# Reshaping a minibinder against a cyanobacterial repeat protein

The target is a tetratricopeptide repeat protein from Cyanophyceae, or possibly one domain of it. The binding site spans several of its helices, a loop between them and part of the N-terminal stretch. The starting design, a 74-residue minibinder, meets this site mainly with its first and third helices.

Target sequence: MEIPTIAADNTTKATPKVTPKVTPKVDQRAADQYRQQGLSYRQQQRFDEAIAALEKSVSLDPNNLDGRIILGWTQHLAKQPEAAALSLWEAAYRSPTATPVFNAIGIVYLVRGDLPQSVLLHSWAAMLKPDNEIAYYNLSLAYQRLQQYDLAIAYASQAMQLEPNNPHPFIAKAIAQWSSGDRSSAKQTWQQAISIDGRYNNAEFLNFLNEAGFSTDQIQIAKQMVLSGNGL

Starting binder: MTRSEIKKEILRLLKKIEQIDDDDDDDDEKLKEYKKKLKELLKKGKFGGFIKDYVERVLKMKEEQREAEKKRRK

Here is the predicted structure of the unmutated complex.
Amino acid sequence: MEIPTIAADNTTKATPKVTPKVTPKVDQRAADQYRQQGLSYRQQQRFDEAIAALEKSVSLDPNNLDGRIILGWTQHLAKQPEAAALSLWEAAYRSPTATPVFNAIGIVYLVRGDLPQSVLLHSWAAMLKPDNEIAYYNLSLAYQRLQQYDLAIAYASQAMQLEPNNPHPFIAKAIAQWSSGDRSSAKQTWQQAISIDGRYNNAEFLNFLNEAGFSTDQIQIAKQMVLSGNGL
Amino acid sequence: MTRSEIKKEILRLLKKIEQIDDDDDDDDEKLKEYKKKLKELLKKGKFGGFIKDYVERVLKMKEEQREAEKKRRK
């Protein structure tokens, strides 16, 4: 193991600088209306209009945690990861104990490929809420991409214990086991995932793993396991 | 204290800072005490870069929120 846990804790990248935007007066009712308008636009996948409405909502009620999380997540869905990180960090500075904020920032960094930052943020989320299966699941995905397969397996196993009926942590574990060279264990774990949801025994269906945070490379590994299992 | 134990203590103090009522001036001494303890923990655990910067920005944000609330009351 070449990347110690301490390295993630002491990454040299500083947190994003956020300049507070202070409005003269909070208008919670108008902010709520803009937030609902923004959510409506987002449901229609009109991301530019959603973000404009959500930015207005945040300016009218700048300390509303939900407002900042919704804005940041919408920016993430709109493929604006830098803006998403800035919005979510502003929430994190205001609400340092809010587990959902750290889950969201961790996912933004995971998808962007900023893996040490993702590990740090999900580790904070797990310390805030030790039964936070989301954090352990995403830590497994991040560590597999960092080629720290023992850690990826351990975190996936913890997510499996917290969510034994969710196939995704089992798939994450199988991918890490396969990547480590332990194909026998990977096939056994893969069979557990399929026993939970048989649709994953289909290579085309595996593309849905992208919506669960799996990278393109991780999905390709899963497809290799399905094709190898069919030939076995 | 291990680094993991120091991180848990940092998070505990951040929770206490978040719980300080922004319009309760009696809590200024608590915030000062928590800030001092956080600086000591950062040194003790040899935390720099990301973790140190995050803690400092949380403190700055809380101080600004409390100052803004004092101005709003005037």
């Amino acid at each position: 193991m070449e990347i110690p846990t301490i390295a993630a804790d002491n990454t040299t990248k500083a947190t994003p600088k956020v300049t507070p935007k202070v409005t003269p007066k909070v208008d919670q009712r108008a902010a709520d209306q803009y937030r609902q308008q923004g959510l409506s636009y987002r449901q229609q996948q009109r991301f530019d209009e959603a973000i404009a409405a959500l930015e207005k909502s945040v300016s009218l009620d700048p300390n509303n945690l939900d407002g900042r999380i919704i804005l940041g997540w919408t920016q993430h869905l709109a493929k604006q990861p830098e803006a998403a990180a800035l919005s979510l960090w502003e929430a994190a500075y205001r609400s340092p104990t809010a587990t959902p904020v750290f889950n969201a920032i961790g996912i933004v960094y995971l998808v962007r490929g900023d893996l040490p930052q993702s590990v740090l943020l999900h580790s904070w989320a797990a310390m805030l809420k030790p039964d936070n299966e989301i954090a352990y699941y995403n830590l497994s995905l991040a560590y597999q991409r960092l080629q720290q397969y023992d850690l990826a397996i351990a975190y996936a196993s913890q997510a499996m214990q917290l969510e034994p009926n969710n196939p995704h942590p089992f798939i994450a574990k199988a991918i890490a086991q396969w990547s480590s060279g332990d194909r026998s264990s990977a096939k056994q774990t893969w069979q557990q995932a399929i026993s939970i949801d048989g649709r994953y025994n289909n290579a085309e269906f595996l593309n849905f793993l992208n919506e669960a945070g799996f990278s393109t490379d991780q999905i390709q590994i899963a497809k290799q396991m399905v094709l190898s299992g069919n030939g076995l | 204290m291990t680094r993991s134990e120091i991180k848990k203590e940092i998070l505990r103090l951040l929770k206490k800072i978040e719980q300080i009522d922004d319009d309760d001036d009696d809590d200024d001494e608590k915030l000062k005490e928590y800030k001092k303890k956080l600086k000591e923990l950062l040194k003790k655990g040899k935390f720099g870069g990301f973790i140190k910067d995050y803690v400092e920005r949380v403190l700055k944000m809380k101080e600004e929120q409390r100052e803004a609330e004092k101005k709003r009351r005037k």

All structures and binding outcomes here are computed, not measured. Each variant is made from the current lead, initially the starting design, and compared with it. Changes are always in the binder.

## L11E + F50Y + D53F

Predicted affinity after L11E + F50Y + D53F stands far below that of the current lead, and the complex cannot be modelled reliably. In the lead, binder Leu11 rests on target Trp124 and Met127, Phe50 lies against a patch including target Trp89, Leu120 and Leu121, and Asp53 touches target Ala14. Bringing a carboxylate and a hydroxyl to largely nonpolar surfaces could be costly, though the changes cannot be judged separately.

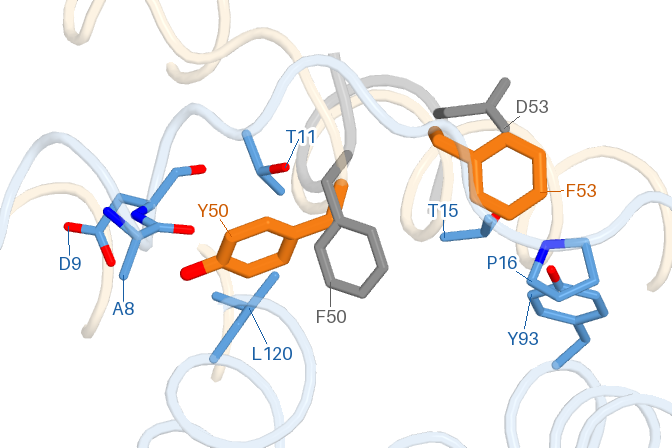
F50Y and D53F laid onto the earlier pose near target Asp9, Thr15, Tyr93 and Leu120, with old side chains in gray, new ones in orange and target residues in blue. In every panel, a dashed line is a polar contact in that particular model; the text counts only contacts that most of the models share.

## L14Y + E18Y + Y54H

L14Y + E18Y + Y54H is expected to lower affinity sharply, leaving no dependable binding geometry. Binder Leu14 normally touches target Pro96, while Glu18 hydrogen-bonds to target Thr97, including its backbone. Binder Tyr54 sits among target Trp89, Ala92, Tyr93 and Phe102. The added tyrosines may crowd the loop, and histidine is smaller and more polar than this aromatic pocket seems to favor.

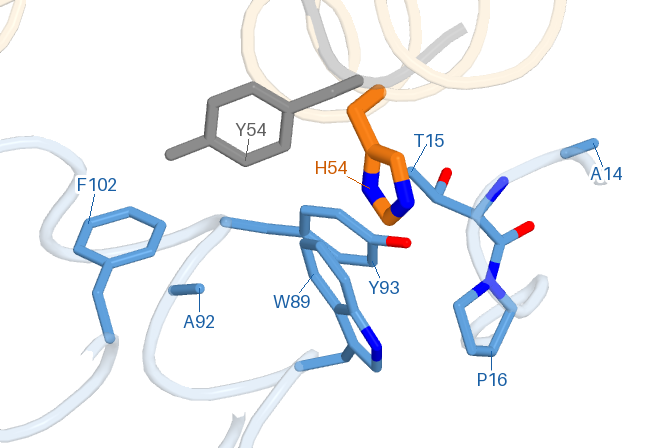
Y54H laid onto the earlier pose, beside target Trp89, Ala92, Tyr93 and Phe102.

## R3L + K46Y

With R3L + K46Y in place, predicted binding stays about level, and the lead is kept. Binder Arg3 gives up a hydrogen bond to target Asn10, which Lys46 only grazed, and neither replacement holds a lasting contact. Binder Leu14 and Gln65 also lose touch with target Pro96 and Asn63, respectively. These interactions appear dispensable here.

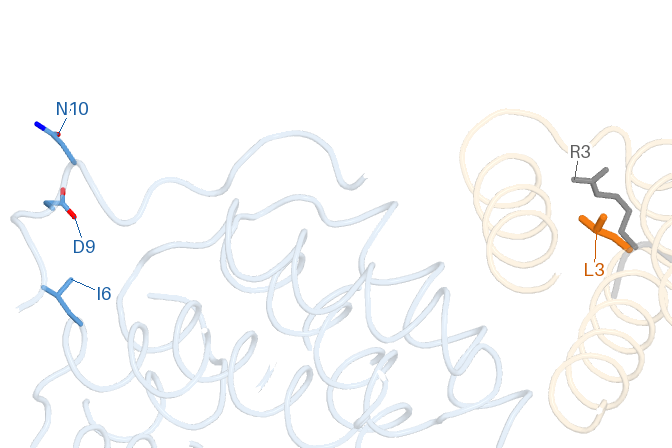
R3L near target Ile6, Asp9 and Asn10.

## K7W + R57T

With K7W + R57T in place, the binder is predicted to underperform the current lead. Binder Trp7 spreads across target Ile6, Leu120, Ser123, Trp124 and Met127, but forfeits the lysine's salt bridge to target Asp9. Binder Thr57 keeps target Tyr93 while losing the arginine's hydrogen bond to target Thr15 and its contact with target Lys17. Neighbors shift too, with binder Ile51 leaving target Leu120. The added hydrophobic surface apparently does not repay what the pair disturbs.

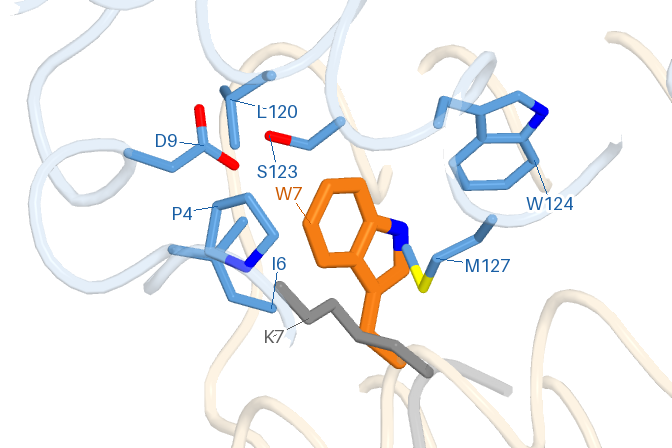
K7W among target Ile6, Asp9, Leu120, Trp124 and Met127.

## L14A + F50K + M61G

Modelled affinity after L14A + F50K + M61G falls far below the lead's, with no trustworthy placement on the target. Alanine shortens the binder's reach toward target Pro96, and lysine brings a charge where Phe50 met target Trp89 and Leu120. Glycine removes the side chain that lay on target Tyr93 and Arg94 and may loosen the third helix. Any of these could contribute.

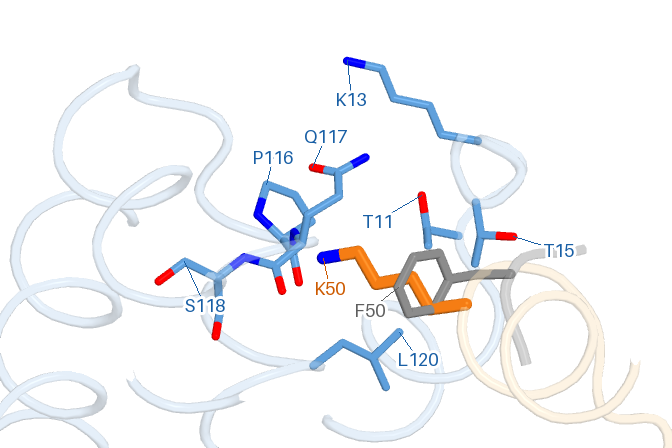
F50K laid onto the earlier pose, near target Thr11, Lys13, Gln117 and Leu120.

## F50I + V58I + M61L

F50I + V58I + M61L is expected to lower affinity. Binder Ile50 retains target Trp89 and Leu120 and adds Gln117, but loses Leu121 and the N-terminal stretch. Binder Ile58 keeps target Tyr93 and Pro96, and Leu61 adds target Pro20 to Tyr93 and Arg94. Meanwhile, the binder's first helix loses some contacts with target Ser95, Pro96 and Met127. All the replacements are hydrophobic, so shape probably matters as well as nonpolar character.

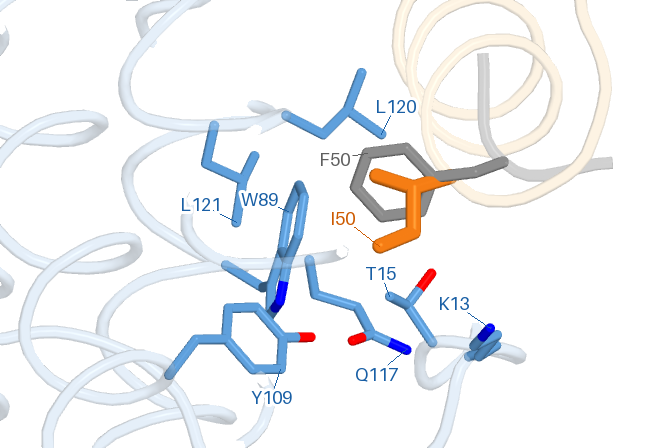
F50I beside target Trp89, Gln117, Leu120 and Leu121.

## K8R + K15Q + Y54H

With K8R + K15Q + Y54H in place, predicted binding falls steeply and the binder's position becomes uncertain. In the lead, binder Lys8 leans on target Met127 and Lys15 on target Thr97, and their replacements are fairly conservative. Histidine again replaces tyrosine in the pocket around target Trp89 and Phe102. Its recurrence makes Y54H a suspect, although it is never tested alone.

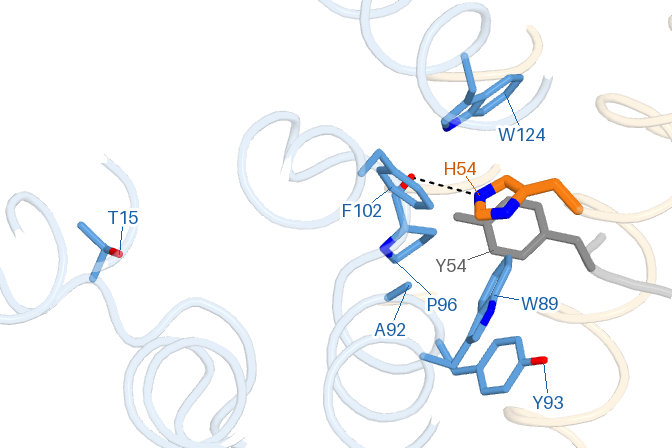
Y54H with target Trp89, Tyr93, Pro96, Phe102 and Trp124.

## Y54F + K71E

With Y54F + K71E in place, the binder is predicted to outperform the current lead, and both changes are carried forward. Binder Phe54 cannot make the tyrosine's hydrogen bond to the backbone of target Ala92. It nevertheless keeps target Trp89, Ala92, Tyr93 and Phe102, and also reaches Pro96 and Trp124. A fully nonpolar ring may settle better here, which would also fit the histidine results. Binder position 71 stays clear of the target, so Y54F is the likelier cause, though an indirect effect of K71E remains possible.

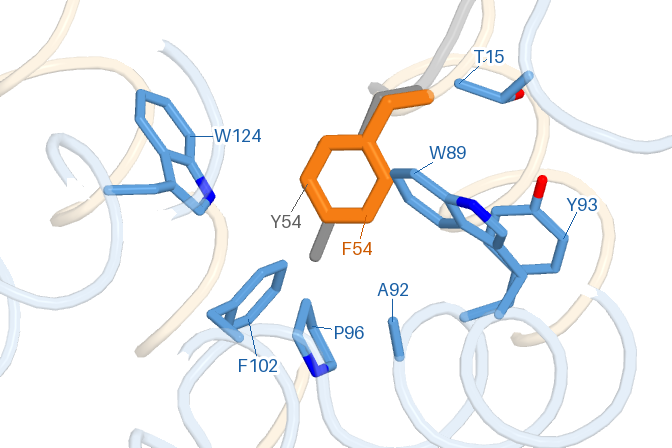
Y54F among target Trp89, Ala92, Tyr93, Pro96, Phe102 and Trp124.

## K15H + E18Y + F47H

Predicted affinity after K15H + E18Y + F47H stands far below that of the new lead, and no convincing complex emerges. Binder Lys15 and Glu18 both meet target Thr97 in the lead, and Phe47 touches target Asp9. As in the earlier variant containing E18Y, a bulky ring replaces the carboxylate that hydrogen-bonds to the loop. That suggests Glu18 matters, but the histidines may share responsibility.

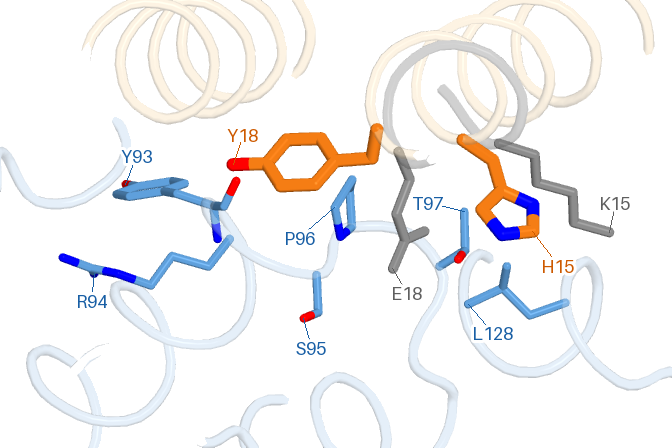
E18Y and K15H laid onto the earlier pose, near target Ser95, Pro96, Thr97 and Leu128.

## S4E + K70R

S4E + K70R is expected to leave affinity essentially intact, and neither change is adopted. Binder Ser4 hydrogen-bonds to target Glu2, whereas its glutamate replacement only brushes target Met127. Binder position 70 has no persistent partner with either side chain. The serine's bond seems to contribute little.

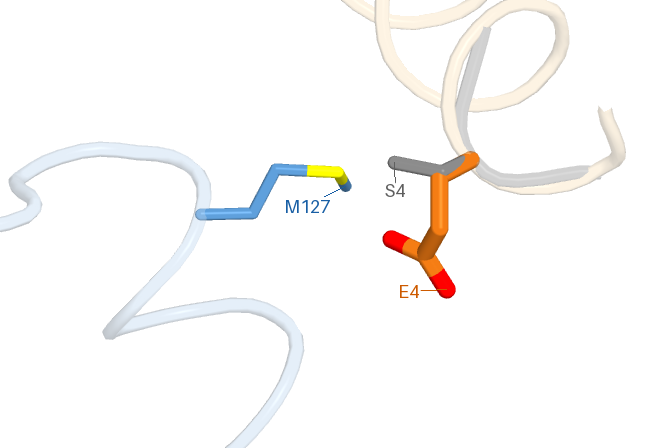
S4E near target Met127, with the old binder laid onto the new pose.

## I51M + M61P

With I51M + M61P in place, computed binding drops heavily, and the docking is unreliable. Binder Ile51 had touched target Asp9 and Leu120, and Met61 had covered target Tyr93 and Arg94. Proline lacks the backbone NH that a helix needs and could kink the binder along its binding face. The flexible methionine at position 51 may also fit poorly.

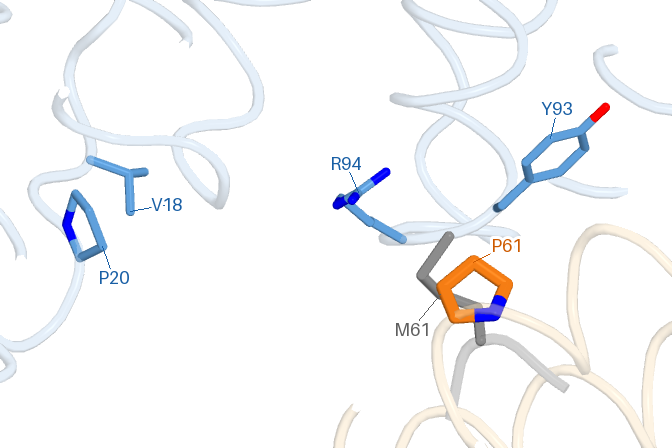
M61P near target Val18, Pro20, Tyr93 and Arg94.

## S4V + I51V

With S4V + I51V in place, the binder is predicted to underperform the lead. Binder Val4 loses the hydrogen bond to target Glu2. Binder Val51, a carbon shorter than isoleucine, leaves target Asp9 and Leu120 and makes only glancing contact with Trp124. Since the serine's bond was lost earlier without evident cost, the shortening at position 51 is the more plausible explanation.

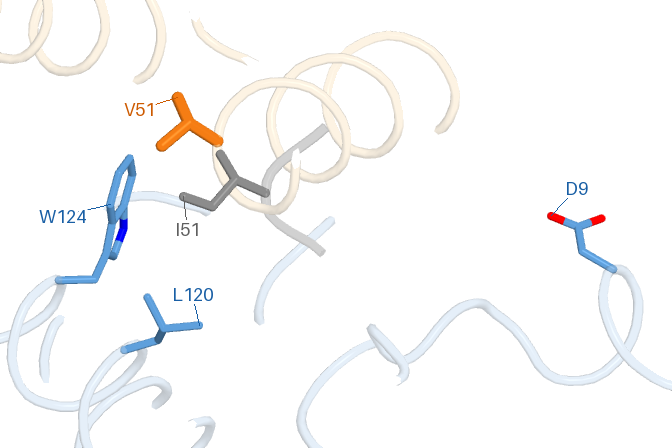
I51V near target Asp9, Leu120 and Trp124.

## K15R + V58E + E64I

Predicted affinity after K15R + V58E + E64I stands far below the lead's, and the binder docks differently. Binder Arg15 leaves target Thr97 for Pro81 and a salt bridge with Glu82. Binder Glu58 abandons target Tyr93 and Pro96, pairing with target Arg112 and Tyr109 but lying close to the like-charged Glu82. Binder Ile64 loses a faint contact with target Pro20. A charge at position 58 probably suits the original nonpolar surface poorly, and the new salt bridges do not appear to compensate.

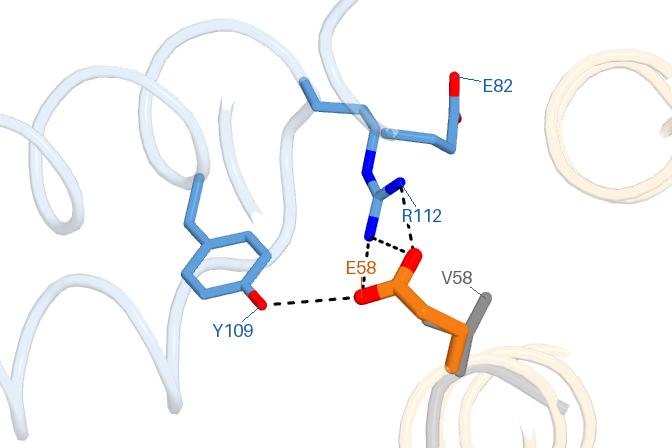
V58E near target Glu82, Tyr109 and Arg112, with the old binder laid onto the new pose.

## L11I + M61V + R73K

L11I + M61V + R73K is expected to raise affinity, and this variant becomes the current lead. Binder Leu11 touches target Met127 and Leu128 in the preceding lead, and isoleucine keeps both while regaining Trp124. Binder Val61 preserves the methionine's contacts with target Tyr93 and Arg94, and position 73 remains away from the interface. Compact, β-branched side chains may fit these surfaces more snugly, but no change can be credited alone.

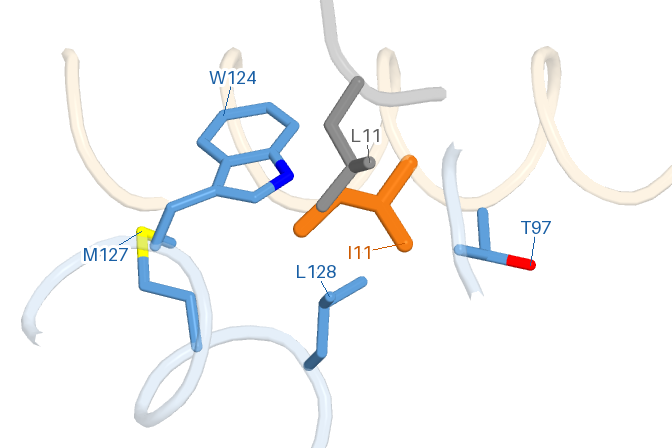
L11I beside target Thr97, Trp124, Met127 and Leu128.

## D21K + D53N

With D21K + D53N in place, predicted binding stays roughly level, so the lead is unchanged. Neither binder position holds a stable target contact before or after. Reversing one charge and removing another seems to matter little at these positions.

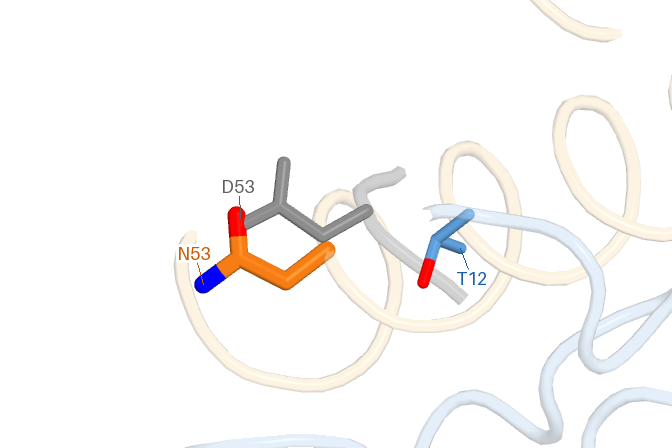
D53N with target Thr12.

## R3V + K7E

With R3V + K7E in place, the binder is predicted to roughly match the current lead, which is retained. Binder Val3 skims target Thr5 and Ala7, where arginine had no regular partner. Binder Glu7 keeps the lysine's contact with target Met127 and adds hydrogen bonds to target Thr5 and the Ala7 backbone. Binder Phe47 also gains target Ala7, while Lys8 loses Met127. The target's N-terminal stretch may be flexible enough that new bonds to it bring little net benefit.

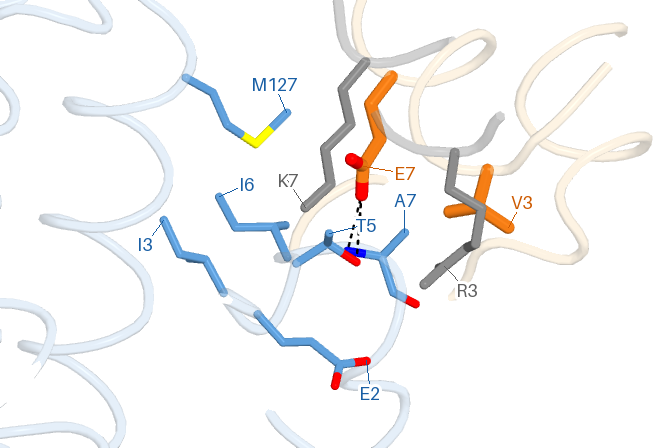
K7E and R3V near target Thr5, Ile6, Ala7 and Met127.

## The resulting design

The best design carries L11I + Y54F + M61V + K71E + R73K. It is predicted to bind far better than the starting design, with a confidently modelled interface.

Final binder: MTRSEIKKEIIRLLKKIEQIDDDDDDDDEKLKEYKKKLKELLKKGKFGGFIKDFVERVLKVKEEQREAEKERKK

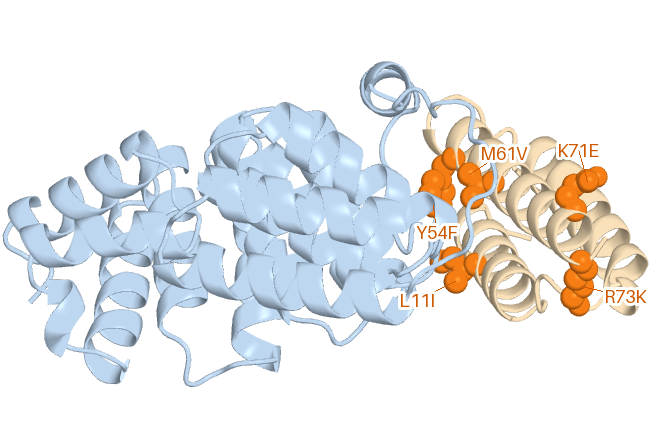
The whole final complex, with the target in pale blue, the binder in pale orange and side chains that differ from the start as orange spheres.

## What this target wants

The predictions favor a closely fitted hydrophobic core on the binder's third helix. Phenylalanine at position 54 sits in the pocket formed by target Trp89, Ala92, Tyr93, Pro96, Phe102 and Trp124, and Phe50 covers target Trp89 and Leu120. Valines at binder positions 58 and 61 follow target Tyr93 and its neighbors. Ile51 seems worth keeping, although it is not among the final steady contacts.

On the first helix, the models favor a branched hydrophobic residue at position 11 against target Trp124, Met127 and Leu128, and glutamate at 18 to hydrogen-bond with target Thr97. Binder Lys7, Lys8, Leu14, Lys15, Arg57 and Gln65 complete the rim. Positions 3, 21, 46 and 70 appear tolerant.

The predictions argue against charges at binder positions 11, 50 and 58, histidine at 54, tyrosine at 18, and glycine or proline at 61, though each was tested only alongside other changes. Extra contacts with the target's N-terminal stretch bring no clear predicted gain, so the fit around its aromatic pocket and adjoining loop comes first.